Side-chain choices for a minibinder against a YbjN domain-containing protein

The binder covers a largely helical surface of a YbjN domain-containing protein from Isoptericola. Hydrophobic side chains lie among charged and polar ones there, bordered by an acidic loop and a loop carrying arginine, isoleucine and tryptophan. Every structure and every verdict on binding here comes from computation, not experiment.

The target sequence is: MGGVRFFGSRRIARSSAASREEPLDADLLRSDVENVLLDGPVGQLAGAAPRPVSRERVSAWLDASGFTYTVDNDGDLGGIWHGRVFSFLVLGDDGEVVQVRGQWHRQATIERLGEILEVCNAWNAERIWPTAYARVRDDGTVVVCAEVTTSLEHGATDDQLAQVLECGLSTGVMLFEHLDSVFPDPLQVTP

The starting 88-residue minibinder is: GSSSSAARLTNHEIRVILRMIIWNLARGDGDVDKAWEFIKRLLESVRVSDEDIDELRDEFYEAVGAKSIDSLRRFFLRVIDEMAKAAQ

Co-folded model of the target and the binder:
Amino acid sequence: MGGVRFFGSRRIARSSAASREEPLDADLLRSDVENVLLDGPVGQLAGAAPRPVSRERVSAWLDASGFTYTVDNDGDLGGIWHGRVFSFLVLGDDGEVVQVRGQWHRQATIERLGEILEVCNAWNAERIWPTAYARVRDDGTVVVCAEVTTSLEHGATDDQLAQVLECGLSTGVMLFEHLDSVFPDPLQVTP
Amino acid sequence: GSSSSAARLTNHEIRVILRMIIWNLARGDGDVDKAWEFIKRLLESVRVSDEDIDELRDEFYEAVGAKSIDSLRRFFLRVIDEMAKAAQ
Repeated sequence: MGGVRFFGSRRIARSSAASREEPLDADLLRSDVENVLLDGPVGQLAGAAPRPVSRERVSAWLDASGFTYTVDNDGDLGGIWHGRVFSFLVLGDDGEVVQVRGQWHRQATIERLGEILEVCNAWNAERIWPTAYARVRDDGTVVVCAEVTTSLEHGATDDQLAQVLECGLSTGVMLFEHLDSVFPDPLQVTP
Repeated sequence: GSSSSAARLTNHEIRVILRMIIWNLARGDGDVDKAWEFIKRLLESVRVSDEDIDELRDEFYEAVGAKSIDSLRRFFLRVIDEMAKAAQ
């Protein structure tokens, strides 16, 4: 068990006890929707105005959430959740775009690219977030990435920013867990 | 080949998606049409029929036009009812 893998996200932890597809829990979903509408943006509108997004605000969210993170050479924030690298990018001259990018920890040989593309395409056809895509590296290996991009040209409150970042992390982990289930064997083994 | 589609949405995935949709509608510069695109894709993911999706579209824009929390609440509870019906 490596020390780096202990930087997992608390906010996207889920119960993994259910190995079968669980039925839709309508009562849970109804309760969640009512709570979001009562305690969410409407209940807090009087106290908070949207502000421009910045890397400092993303790092403040990471700090408040108790996450460990690093800053790369370009100033982008990143860390490791459930063994996968995620990066948080604030783009545009006025911070009008936020991107959450993840990279699946496993790599594949180029011979497996077709299978990987089929899985990514099926995911993208049936899921809103994240966008799943493959990259071929210079050494010929294939990596799978997740991306959620959100336009915030008029800024965000702290709660709105947190929701965007949580969406990117949570849905990215869901994709990578899906990939783990679809590819139980190492993709780098010789054919 | 003809591998199966992506696994069905979990309850947690649906919660994340619904929270993002509601947040988008509640913010001051929220894009109503984009929110409908997200709702439509969610409904398609759980295989709600095209006829029911068309009816829900009309209900969505009526609920947004009413500009009240009660209208939005009733609409989203209606969405959950249709998802539950389609899932079972």

The binder's helix 1 runs through the middle of the site, flanked by helices 2 and 4. Each candidate makes substitutions in the reference, meaning the best design so far, and is compared with it. Target residues are marked as such, and all others belong to the binder.

The first candidate carries L9F, at a loop leucine that rests against target R127. It comes out far behind in the prediction, with no reliable placement on the target. The ring may be hard to accommodate in this arrangement, but no contacts are available to confirm that.

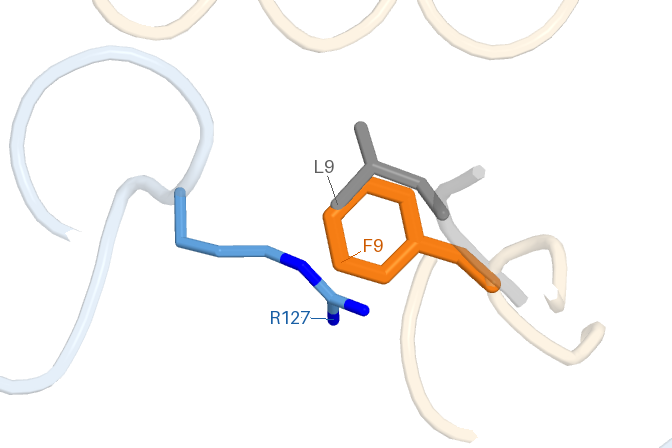
L9F beside target R127, with the old side chain gray, the new one orange and the target blue. Here and below, any dashes link polar atoms that lie close in one sampled model; the text counts only contacts that most of the models share.

I17W enlarges a helix 1 residue that lies against target W129. The modelled interface is about as good as before, and the reference stays. The tryptophan reaches target R127 and I128 as well, but A7 and N11 each lose a hydrogen bond, which may offset the gains.

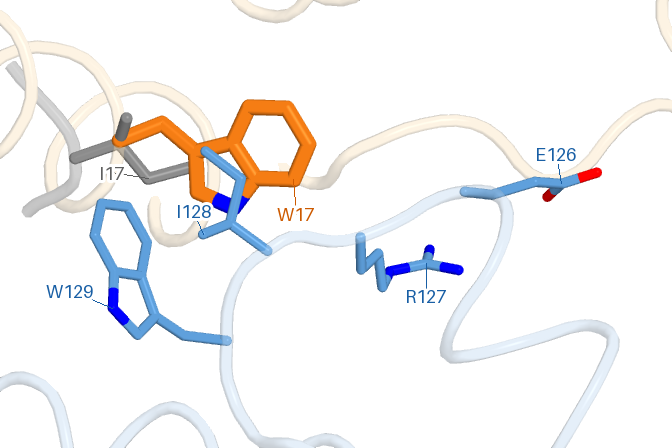
I17W with target E126, R127, I128 and W129.

N11L and R19F come together in helix 1. N11 hydrogen-bonds to target E22, P23 and D25, while R19 forms a salt bridge with target D32 and touches target V36 and Q163. The pair underperforms in silico and yields no trustworthy pose. Both substitutions remove polar groups, and their effects cannot be separated here.

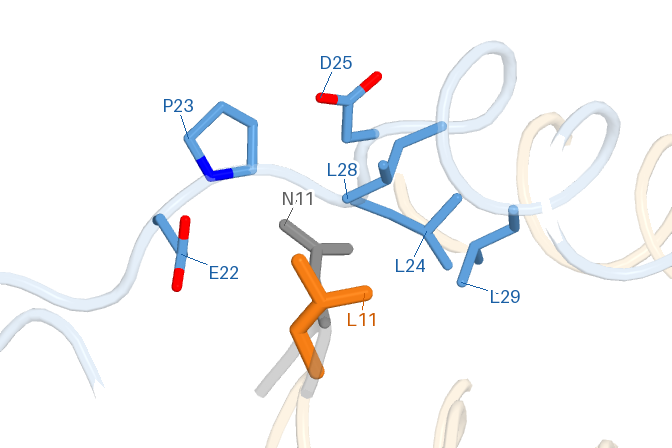
N11L laid onto the earlier design's pose, near target E22, P23, L24 and D25.

L9V shortens the leucine beside target R127, and R19E reverses the charge facing target D32. This combination is computed to be strongly unfavorable, and its position on the target is uncertain. Repulsion between the glutamate and aspartate is a plausible contributor.

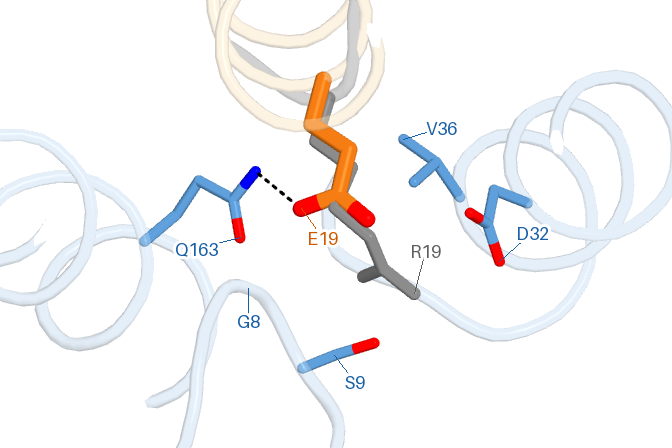
R19E with target D32, V36 and Q163.

In helix 4, I69R replaces an isoleucine that touches target V42. The modelled interface improves greatly, and this candidate becomes the reference. The arginine lies along target L37 and P41 and hydrogen-bonds to the backbone of that leucine. Its long stem and polar tip seem suited to the end of a target helix, where backbone carbonyls are often exposed. The whole binder also shifts, moving L9 from target R127 to target M174, so the benefit may extend beyond the local contact.

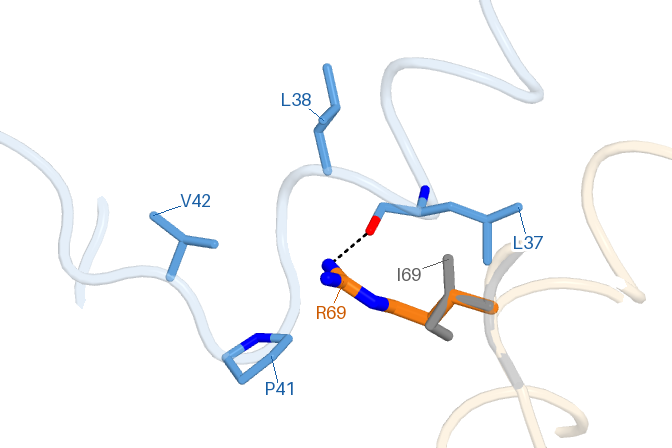
I69R with target L37, P41 and V42, the old binder laid onto the new pose.

L18Q puts an amide where a helix 1 leucine only grazes target L29. It comes out behind in the prediction. Although the glutamine hydrogen-bonds to the backbone of target L29, L9 loses touch with target M174, and I17 with target T171. The new bond may not repay the cost of taking a polar group out of water.

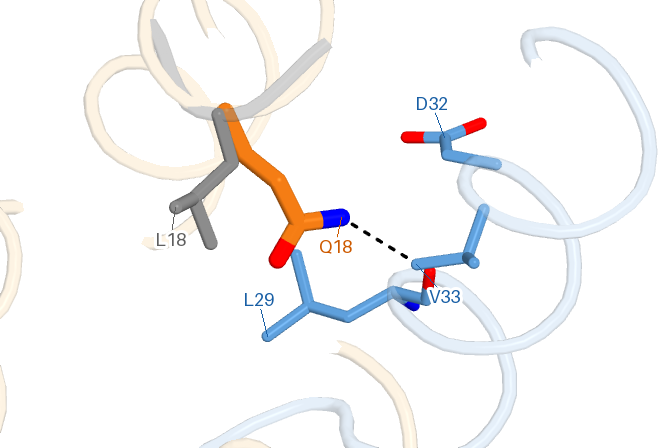
L18Q near target L29, D32 and V33.

The next candidate joins M20F with R73V. M20 nestles among target W129, Q163, V164 and C167, and R73 in helix 4 pairs with target E34 while touching target L37. The modelled interface deteriorates sharply, leaving no dependable pose. A rigid ring in a close-fitting site, the loss of a salt bridge, or both could be responsible.

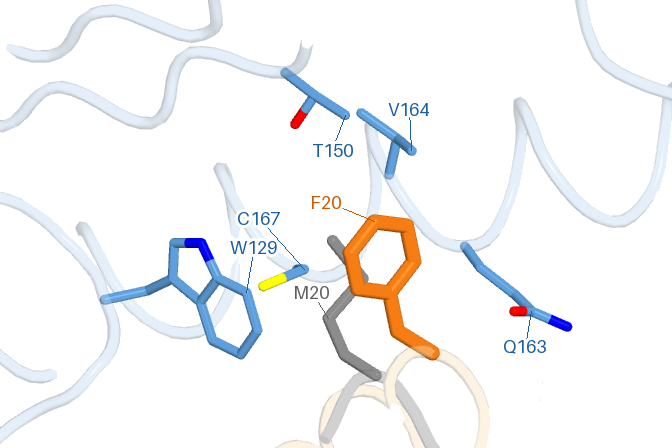
M20F among target W129, Q163, V164 and C167.

N11F replaces the asparagine bonded to the backbone of target E22 and P23, and I21L reshapes a helix 1 side chain lying on target I128 and W129. Together they outperform the reference in silico, and both are carried forward. F11 spreads over target E22, L24, D25, L28 and L29, L21 makes lighter contact than its predecessor, and R19 regains its salt bridge to target D32. A nonpolar residue at position 11 may suit the nearby target leucines, though neither substitution is tested alone.

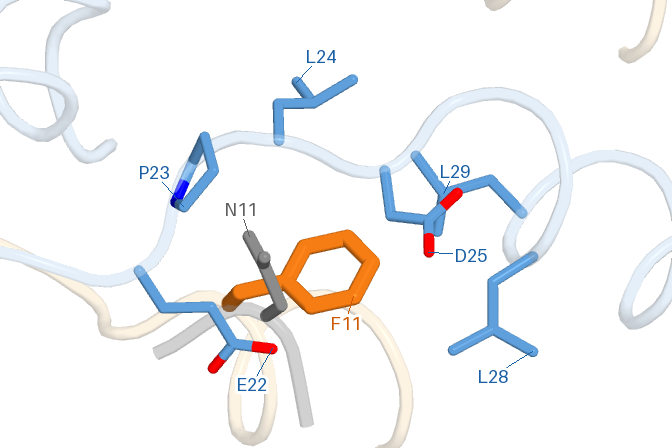
N11F with target E22, L24, D25, L28 and L29.

R19F now appears by itself, replacing an arginine that bridges to target D32 and E166. It falls far behind in the prediction. The ring settles against target V36, Q163, V164 and C167, and the binder shifts. Hydrophobic contact apparently cannot stand in for a positive charge between these acids.

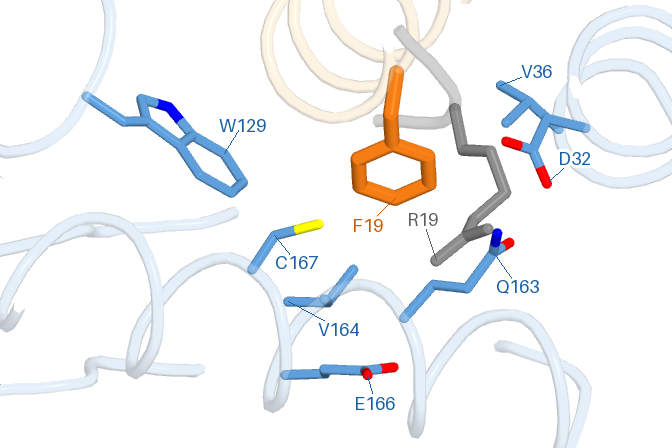
R19F with target D32, V36, Q163, E166 and C167.

G30V adds a side chain at a loop position with no steady target contact, while F38E replaces a helix 2 ring that just brushes target I128. The pair is computed to be favorable and enters the reference. Both new residues touch target I128, and E38 also hydrogen-bonds to its backbone. A closer hold on this target loop is the likely benefit, with each substitution's share unknown.

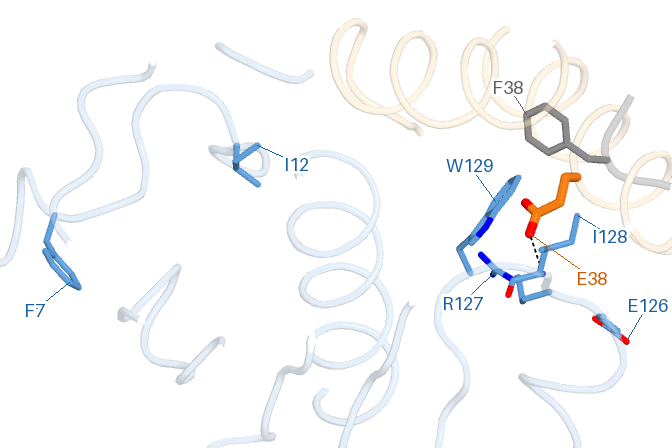
F38E beside target R127, I128 and W129.

R15I removes a helix 1 arginine that pairs with target D32 and lies across target L28 and L29. It comes with A87R, at a helix 4 residue that skims target L24. The candidate underperforms in silico. I15 keeps the same neighbors without the salt bridge, and R87 bonds to the backbone of target R20 and E22. Losing the charge pair probably outweighs these additions at the rim.

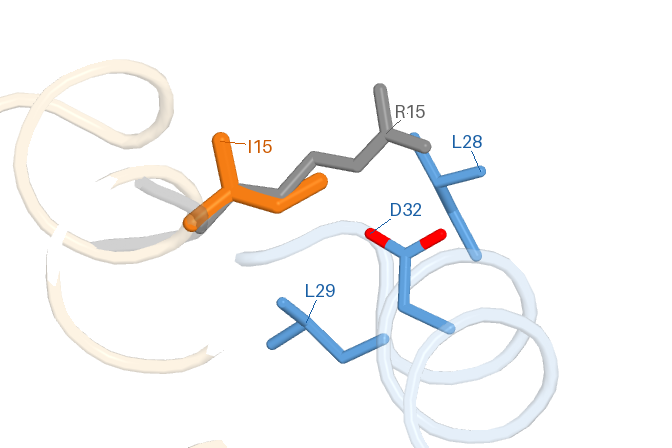
R15I against target L28, L29 and D32.

L9N alters a residue in faint contact with target M174, and R19E again replaces the arginine that engages target D32 and Q163. The modelled interface deteriorates. N9 remains peripheral, while E19 finds a salt bridge with target R11 but sits close to target D32. The neighboring negative charges are the likeliest cost.

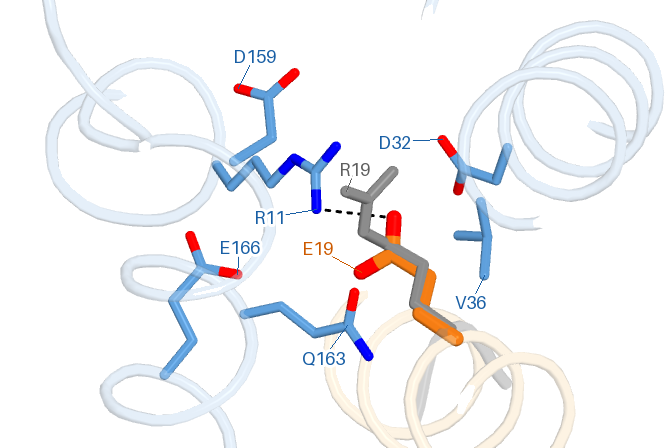
R19E with target R11, D32, V36 and Q163.

L21R introduces a charge where leucine leans on target W129. It is computed to be highly unfavorable. The arginine still touches that tryptophan, but R19 loses its bridge to target D32, and V16 and I17 lose contacts too. Fitting a long, charged residue here may disturb the seating of helix 1.

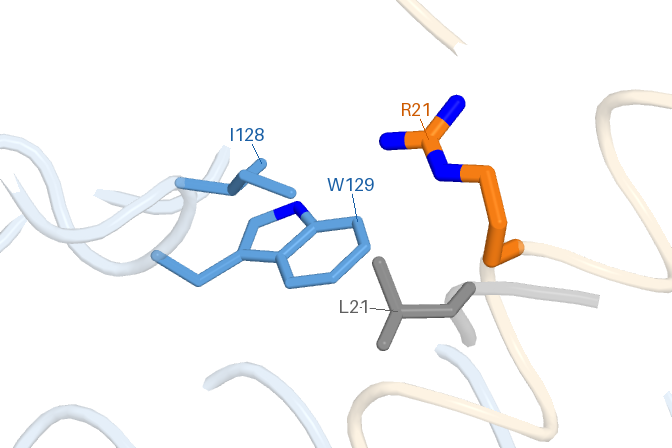
L21R beside target I128 and W129.

R19M removes the charge paired with target D32, and E38D shortens the side chain that reaches the backbone of target I128. This candidate underperforms by a wide margin in silico and cannot be placed with confidence. Methionine cannot form the salt bridge, and aspartate may fall short of the backbone, so either could contribute.

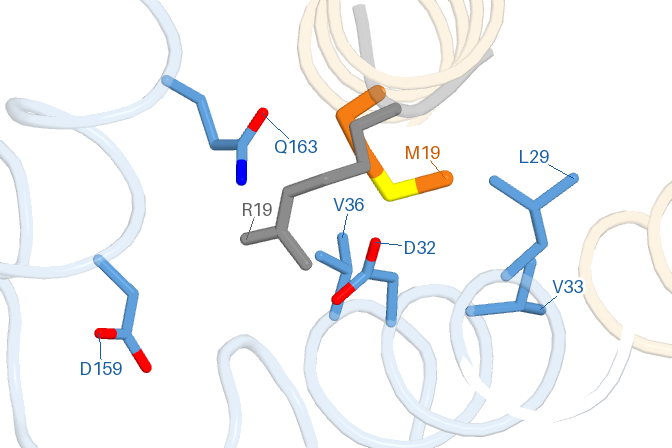
R19M with target D32, V36 and Q163.

R8D changes a loop residue that now has no lasting target contact. Its partner, R41N, replaces a helix 2 arginine that bonds to the backbone of target E126 and lies against target R127. The prediction is essentially level, so neither is kept. D8 stays unengaged and N41 only grazes target R127. Relief from repulsion between the arginines may balance the lost hydrogen bond.

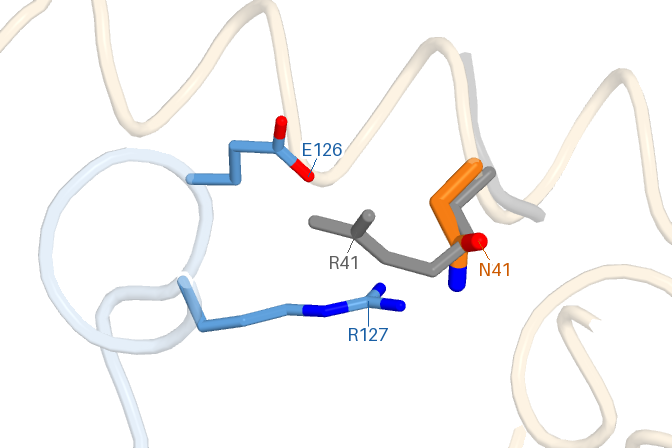
R41N near target E126 and R127.

M20F returns alone, at the methionine surrounded by target W129, Q163, V164 and C167. It comes out behind in the prediction. The ring keeps those neighbors, but W23 loses contact with target T150, and hydrogen bonds from R19 to target Q163 and from E38 to target I128 disappear. Flexible methionine probably fits this site with less disturbance.

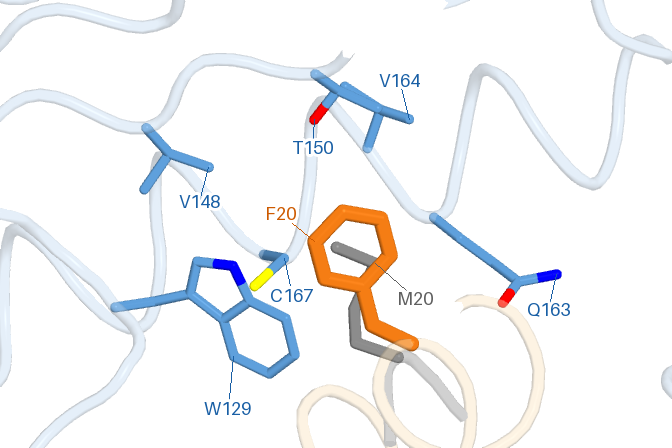
M20F with target W129, T150, Q163, V164 and C167.

F11A trims away the ring covering target L24, L28, L29 and nearby acids, while R41L removes the hydrogen bond to the backbone of target E126. The candidate performs about equally in silico, and the reference stands. A11 touches only target L24, and L41 rests on target R127, which gains a salt bridge with E38 and a backbone hydrogen bond with K34. These gains may compensate, or the ring may matter less than its broad contact suggests.

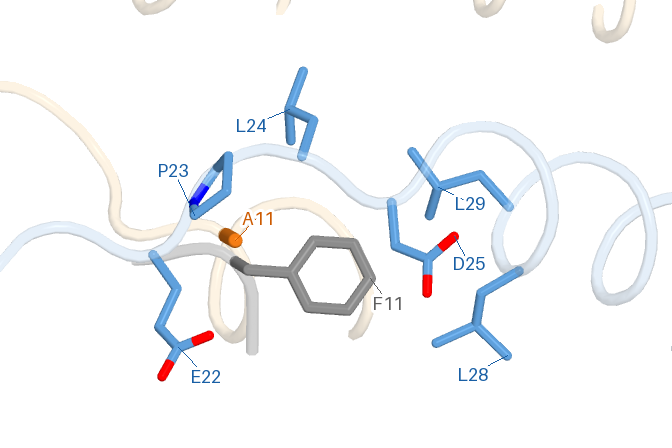
F11A with target E22, L24, D25, L28 and L29.

L9F, at the leucine now skimming target M174, is paired with F11M, at the ring over target L24, L28 and L29. The result is computed to be roughly neutral, and neither is adopted. F9 settles on target M174, and M11 preserves most of the old ring's contacts. The contrast with L9F in the starting design suggests that this position's tolerance depends on the pose and surrounding sequence.

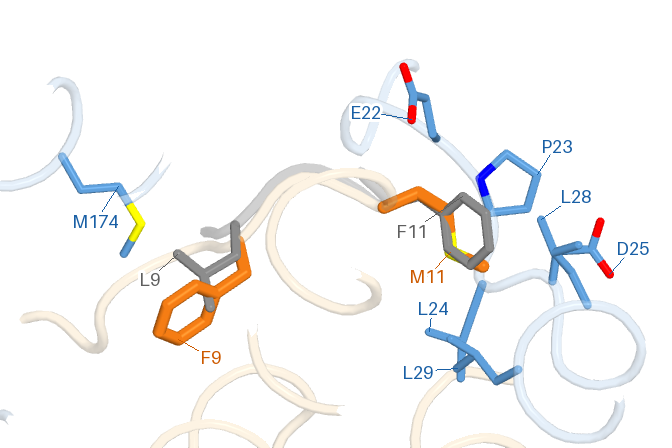
F11M and L9F with target L24, D25, L28, L29 and M174.

The best design of the series carries N11F, I21L, G30V, F38E and I69R. It comes out far ahead of the start in the prediction, with a confidently modelled interface.

Its sequence is: GSSSSAARLTFHEIRVILRMLIWNLARGDVDVDKAWEEIKRLLESVRVSDEDIDELRDEFYEAVGAKSRDSLRRFFLRVIDEMAKAAQ

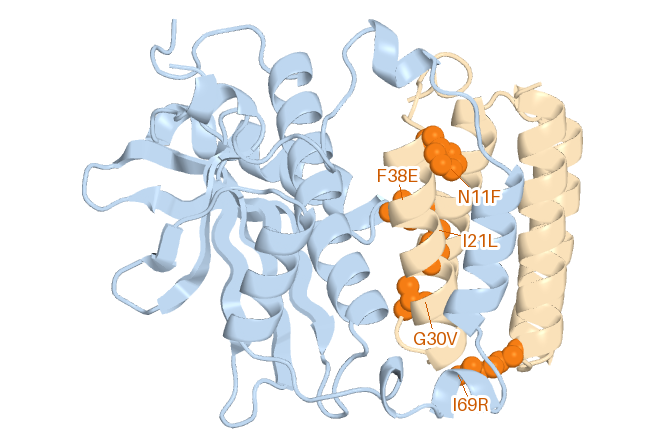
The whole final complex, with the target pale blue, the binder pale orange and the side chains that differ from the start as orange spheres.

The predictions favor a helix 1 that combines positive charge with close hydrophobic fit. Arginines at 15 and 19 pair with target D32, and the evidence is strongest for R19, since every candidate that replaces it falls behind. Methionine at 20 suits the site formed by target W129, Q163, V164 and C167, and positions 18 and 21 favor nonpolar side chains. I22 and W23 extend the modelled contact around target V36, though neither is varied.

On the flanks, arginine at 69 gives the largest predicted gain. It is not among the final design's steady contacts, so it may act through the pose. Helix 4 instead meets the target with R73, nonpolar residues such as L77 and I80, and a salt bridge from D81 to target R30. Valine at 30 and glutamate at 38 are favored as a pair around target I128. Positions 8, 11 and 41 appear permissive in the combinations tried, position 17 accepts tryptophan without benefit, and position 9 depends on context. The predictions argue against an acidic or uncharged residue facing target D32, phenylalanine at 20, glutamine at 18 and arginine at 21.